# Design review of a minibinder against a DUF3572 protein

An arginine stood out on this site, offering a positive charge beside a stretch of largely hydrophobic helical surface. The target was a DUF3572 domain-containing protein from Hyphomicrobiales, possibly one domain of it, and the binder had 82 residues. All structures and binding effects here were a model's plausible estimates, not measurements.

Target sequence: MKDITRPTSRTAGATKSTPDAETLAVSALSFIASDPVLMPRFLAMSGIEASDIRRAAAEPGFLAGVLNFLLAHEPSLMAFCEATGSDPAQVGRAAQMLPGGDGSFDRST

Starting binder: SSRERAERLKREFLELIREIKEVLKEFDPDDKKVVEAIESVLDIITALIMRMTDEDGEKAIRNITKSLKNLLKRFKKLAKKQ

The binder's second helix met target Arg54 through Ser40 and Asp43, and laid Val41, Ile44, Ile45 and Leu48 across target Val26, Leu29, Ile53 and Ala57. Its third helix ran from target Thr23 toward Pro36. Each variant was built on and compared with the reference, the best design up to that point.

1. Where M52F was made, predicted affinity climbed, and the variant became the reference. This loop residue lay against target Thr23 and Val26 before and after, so the rigid ring probably covered the same patch better than flexible methionine. Binder Glu36 also gained contact with target Ala50.

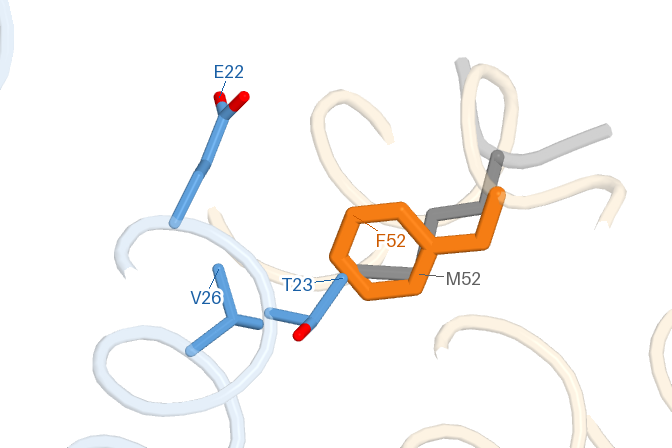
M52F beside target Glu22, Thr23 and Val26, with the old side chain gray, the new one orange and target residues blue. Dashes in these pictures mark polar contacts in a single prediction; the text follows the consensus of the predictions, so the two can differ.

2. The short version for S67N was better predicted binding, and it was carried forward. In helix 3, serine had simply rested on target Ser30. Asparagine hydrogen-bonded to it and reached target Phe31, suggesting that the longer amide suited this partly polar spot.

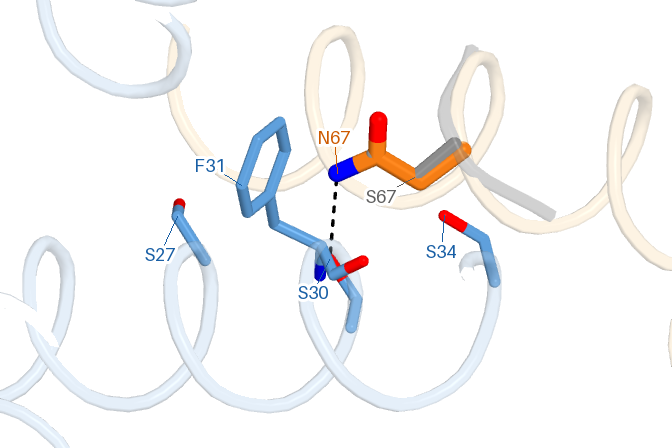
S67N with target Ser30 and Phe31.

3. S40V/I44E/I64F/L68N was predicted to bind far more loosely than the reference. The model could not place this variant reliably. Losing Ser40's hydrogen bond to target Arg54, putting a charge by target Ile53 and Ala57, or crowding target Val26 with phenylalanine could each have contributed. Leu68 had only grazed target Ser30.

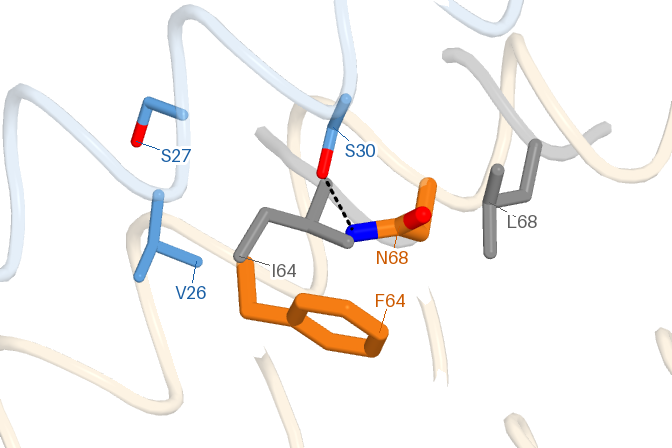
I64F/L68N near target Val26, Ser27 and Ser30.

4. With A37G/V41T/I45L/E55P, modelled affinity fell. In helix 2, Gly37 retained little contact with target Ala50, Thr41 kept target Leu29 but lost Met39 and Ile53, and Leu45 lost target Val26. Position 55 had no stable contact either way. Thinner hydrophobic packing was a plausible cause, though no mutation was isolated.

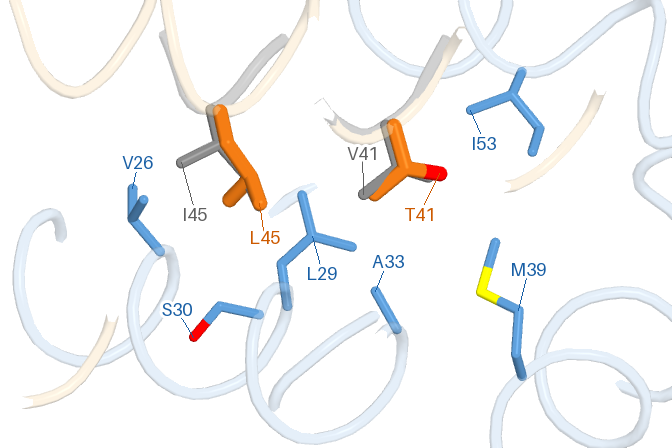
V41T/I45L among target Val26, Leu29, Met39 and Ile53.

5. For I38S, the forecast was essentially no change, and the reference stayed. This helix 2 isoleucine had only brushed target Ala33 and Met39, so little was apparently lost when serine made no lasting contact.

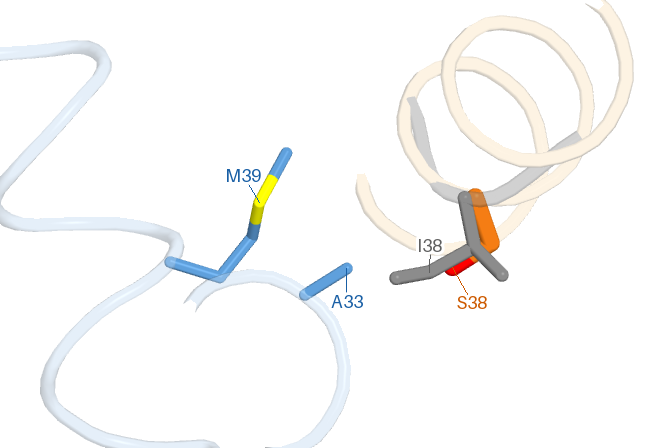
I38S near target Ala33 and Met39.

6. S40E was predicted to be looser than the reference. Glutamate still lay against target Ile53 and Arg54, trading serine's hydrogen bond to Arg54 for a salt bridge, while binder Glu36 lost target Ser51. Binder Asp43 already paired with that arginine, so another carboxylate may not have repaid the cost of shedding water.

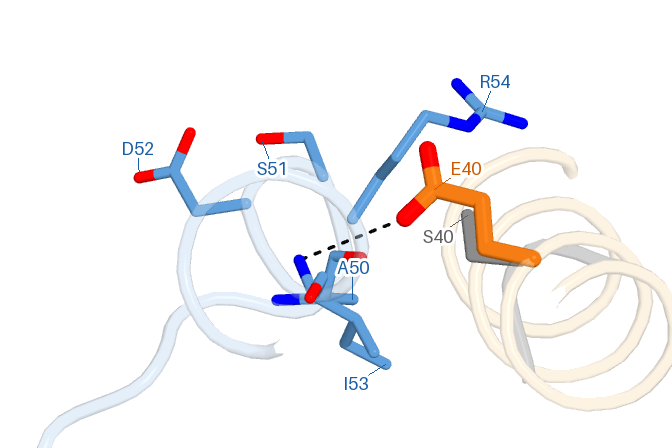
S40E with target Ser51, Ile53 and Arg54.

7. Where E36I/I49A/R51I/L71M was introduced, computed affinity dropped sharply. In helix 2, Ile36 kept target Ala50 but lost Ser51, Ala49 gave up a faint touch on target Val26, and Ile51 forfeited the salt bridge to target Glu22. Met71 still met target Ala33 and Ser34. The lost bridge or an altered fit at position 71 may have mattered, but their effects could not be separated.

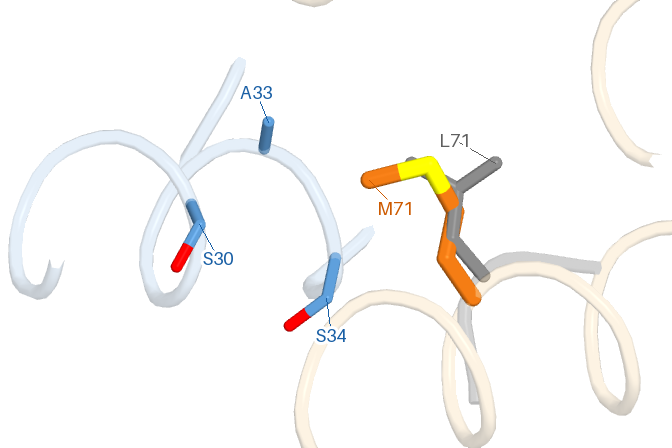
L71M beside target Ala33 and Ser34.

8. In short, K59I left expected binding unchanged, and it was not kept. Neither side chain at this helix 3 position engaged the target consistently.

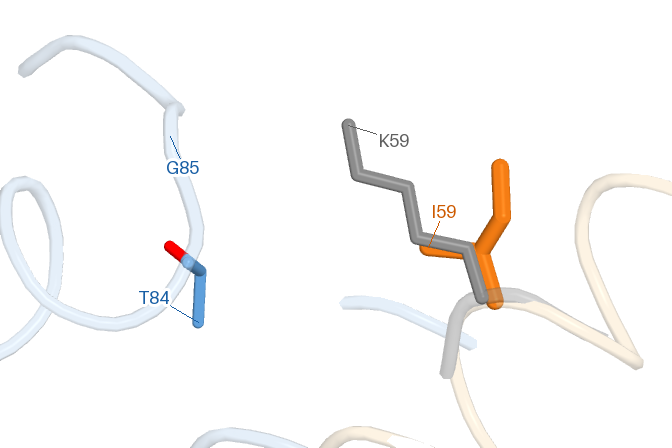
K59I near target Thr84 and Gly85.

9. E7A/E36L/L48Y/I64V was predicted to bind more tightly than the reference and replaced it. Leu48 had touched target Val26 alone, whereas tyrosine also reached Glu22 and Leu63. Val64 kept target Val26 and Ser30 but released Ser27. Leu36 largely withdrew from target Ala50 and Ser51, and position 7, in helix 1, stayed outside the interface. Broader coverage or an easier fit over Val26 may have helped, but the credit belonged to the set.

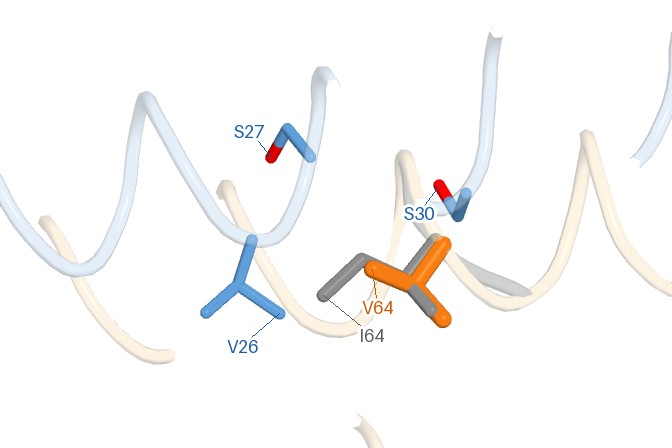
I64V against target Val26, Ser27 and Ser30.

10. With Y48H, predicted affinity was preserved, and tyrosine stayed. Histidine touched the same three target residues and added a hydrogen bond to Glu22. Either ring seemed adequate, and the new bond perhaps only replaced one to water.

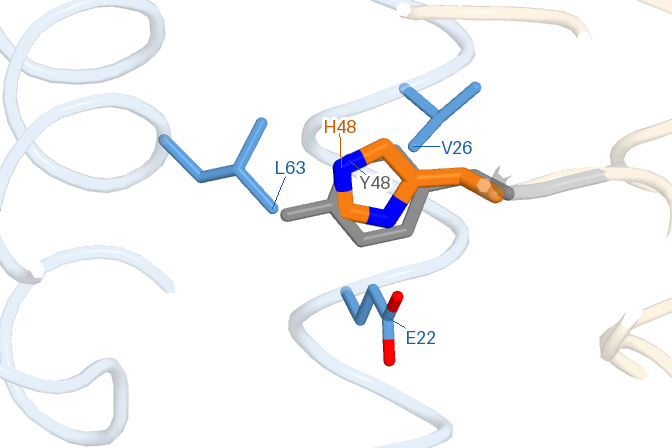
Y48H with target Glu22, Val26 and Leu63.

11. The verdict on A37G/Y48E/V64Y/K66M was much worse predicted binding. No dependable arrangement of the complex emerged. Judging from the old contacts, Glu48 may have repelled target Glu22, and Tyr64 may have crowded target Val26 and Ser30. The variant also removed the methyl facing target Ala50 and the amine bonded to target Ala83.

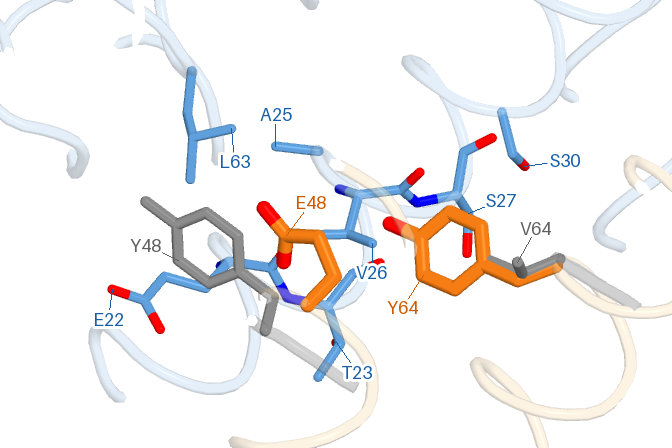
V64Y/Y48E laid onto the earlier design's pose, near target Glu22, Val26, Ser30 and Leu63.

12. L71V came out far looser than the reference in the prediction. Leucine in helix 3 had spanned target Ala33 and Ser34, but valine reached only Ser34. Binder Phe52 also lost target Val26 and binder Asn67 lost target Phe31, although binder Ala37 gained target Met39. The shorter, beta-branched residue, less suited to a helix, may have shifted how the whole binder sat.

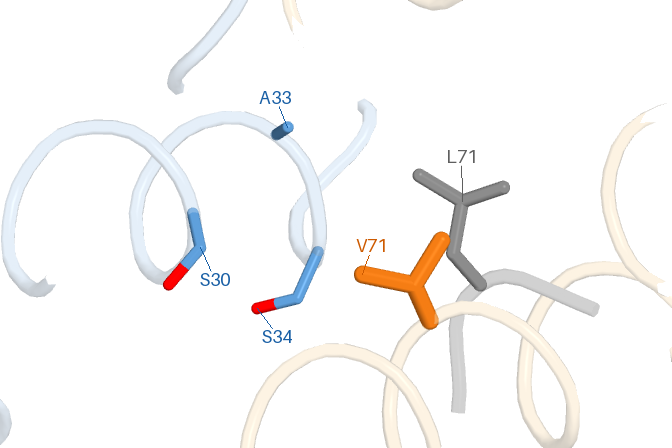
L71V beside target Ser30, Ala33 and Ser34.

13. Where R74Y was made, expected affinity held level, and the reference stood. Both side chains leaned on target Pro36 from helix 3, suggesting that this contact did not need a charge.

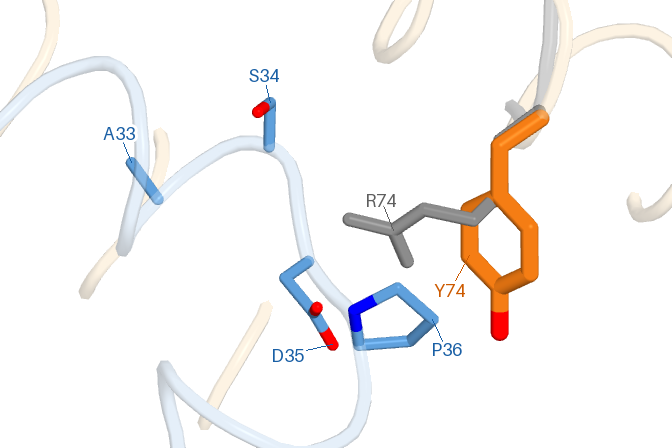
R74Y near target Asp35 and Pro36.

14. For A37W/S40Y/K59Q/L71S, the forecast was much weaker binding. Trp37 left target Ala50 for Met39, Phe42, Leu43 and Ile53, and Tyr40 spread onto target Ala50 and Ser51 but lacked the hydrogen bond to Arg54. Ser71 replaced leucine's packing with a hydrogen bond to target Ser34, and Gln59 made no stable contact. Despite gains by binder Leu68 and Phe75, Val41 and Ile44 both lost target Ile53, and Phe52 lost target Thr23. The large rings may have displaced existing packing, though removing Leu71 could also have explained the drop.

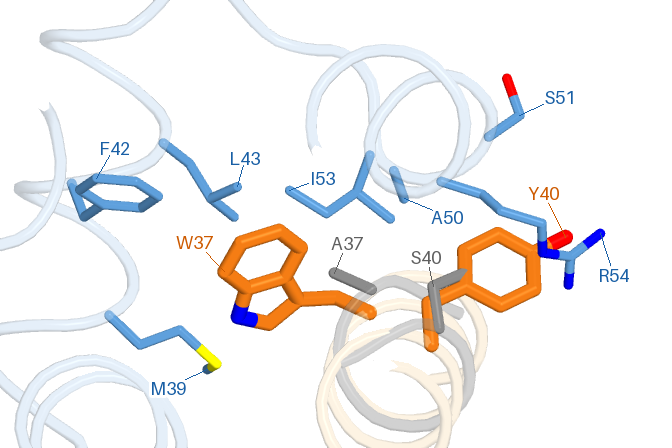
A37W/S40Y among target Met39, Phe42, Leu43, Ile53 and Arg54.

15. K66E was predicted to be on par with the reference and was not adopted. It removed a hydrogen bond from helix 3 to the backbone of target Ala83, which apparently contributed little.

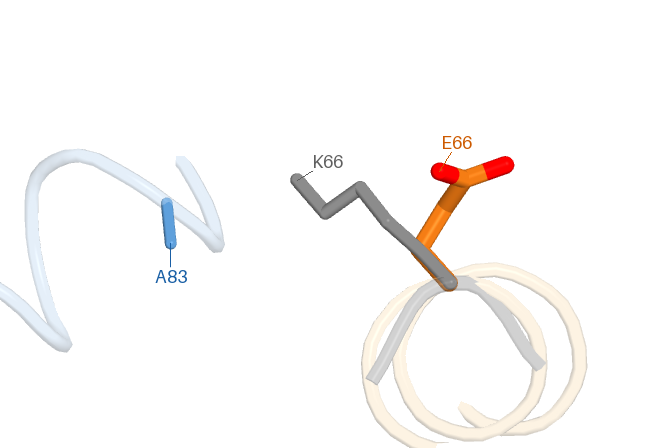
K66E beside target Ala83.

16. With R74F, modelled affinity was about the same, and arginine stayed. Phenylalanine maintained the contact with target Pro36, as tyrosine had, and binder Ile38 settled against target Met39 without evident benefit.

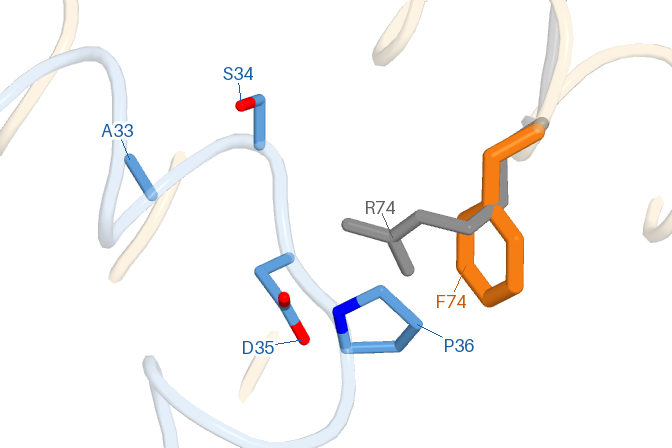
R74F near target Ser34 and Pro36.

17. The short version for A37R/I38T/Y48N/D56S was no predicted change, so the reference remained. Arg37 added target Pro40 and Leu43 to the Ala50 contact, Thr38 sat clear, and Asn48 kept only target Val26. Ser56 removed a negative charge close to target Asp20, along with most of that contact. Gains and losses may have cancelled, or all may have been small.

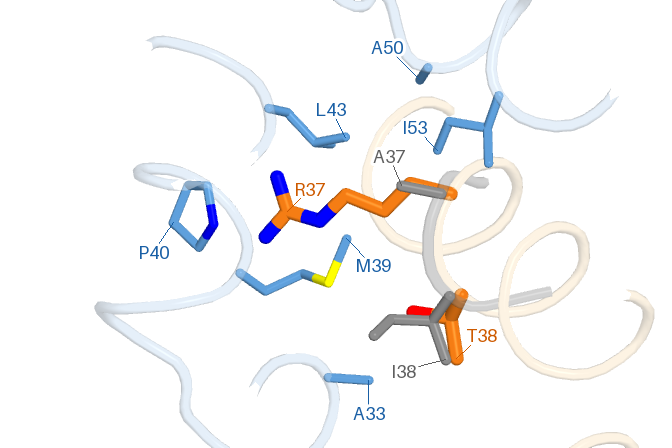
A37R/I38T near target Met39, Pro40, Leu43 and Ala50.

18. E39D/V41M/K59R/L71Q was computed to be looser than the reference. Asp39 turned a glancing contact with target Arg54 into a salt bridge, Met41 added target Ala33 and Phe42, and Arg59 found no steady partner. Gln71 stayed on target Ser34 but exchanged packing on Ala33 for a bond to its backbone, and binder Asn67 lost target Phe31. Replacing Leu71 was again a reasonable suspect, though not an isolated one.

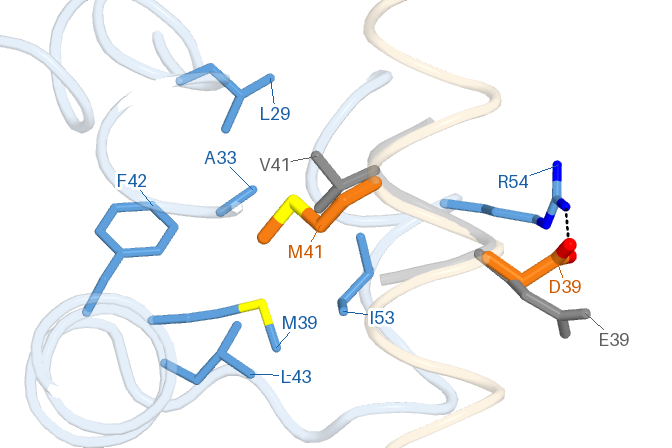
V41M/E39D with target Leu29, Ala33, Phe42, Ile53 and Arg54.

The best design was variant 9, carrying E7A/E36L/L48Y/M52F/I64V/S67N. It was predicted to bind far better than the starting binder, with a confidently modelled interface.

Final binder: SSRERAARLKREFLELIREIKEVLKEFDPDDKKVVLAIESVLDIITAYIMRFTDEDGEKAIRNVTKNLKNLLKRFKKLAKKQ

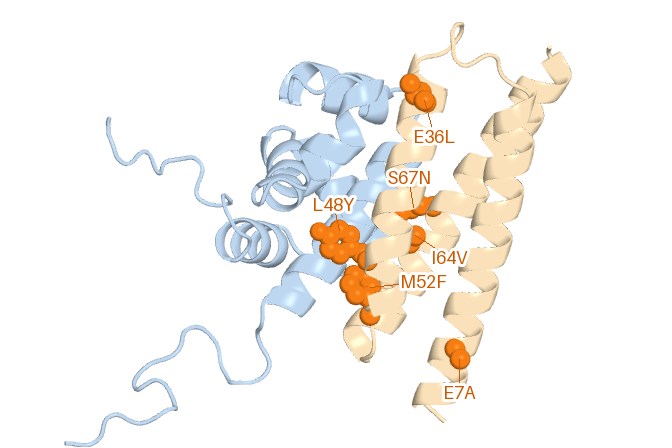
The final complex, with the target pale blue, the binder pale orange and side chains that differ from the start as orange spheres.

The predictions favored a binder that covered target Val26, Leu29 and Ile53 with medium-sized hydrophobic side chains, here Val41, Ile44, Ile45 and Val64, and met target Arg54 with a small polar Ser40 and an acidic Asp43. Single mutations gave the clearest support for phenylalanine at binder position 52 over target Thr23 and Val26, asparagine at 67 against target Ser30 and Phe31, and leucine at 71 across target Ala33 and Ser34. Tyrosine and histidine served equally at binder position 48, while 38, 59, 66 and 74 tolerated the single substitutions tried.

The predictions disfavored shortening Leu71 to valine or putting glutamate at 40. Less certainly, because the mutations came in groups, they disfavored polar residues at 41 and 44 and aromatic rings at 40 and 64. An added salt bridge or hydrogen bond was no assurance of better predicted binding, especially when existing packing was lost.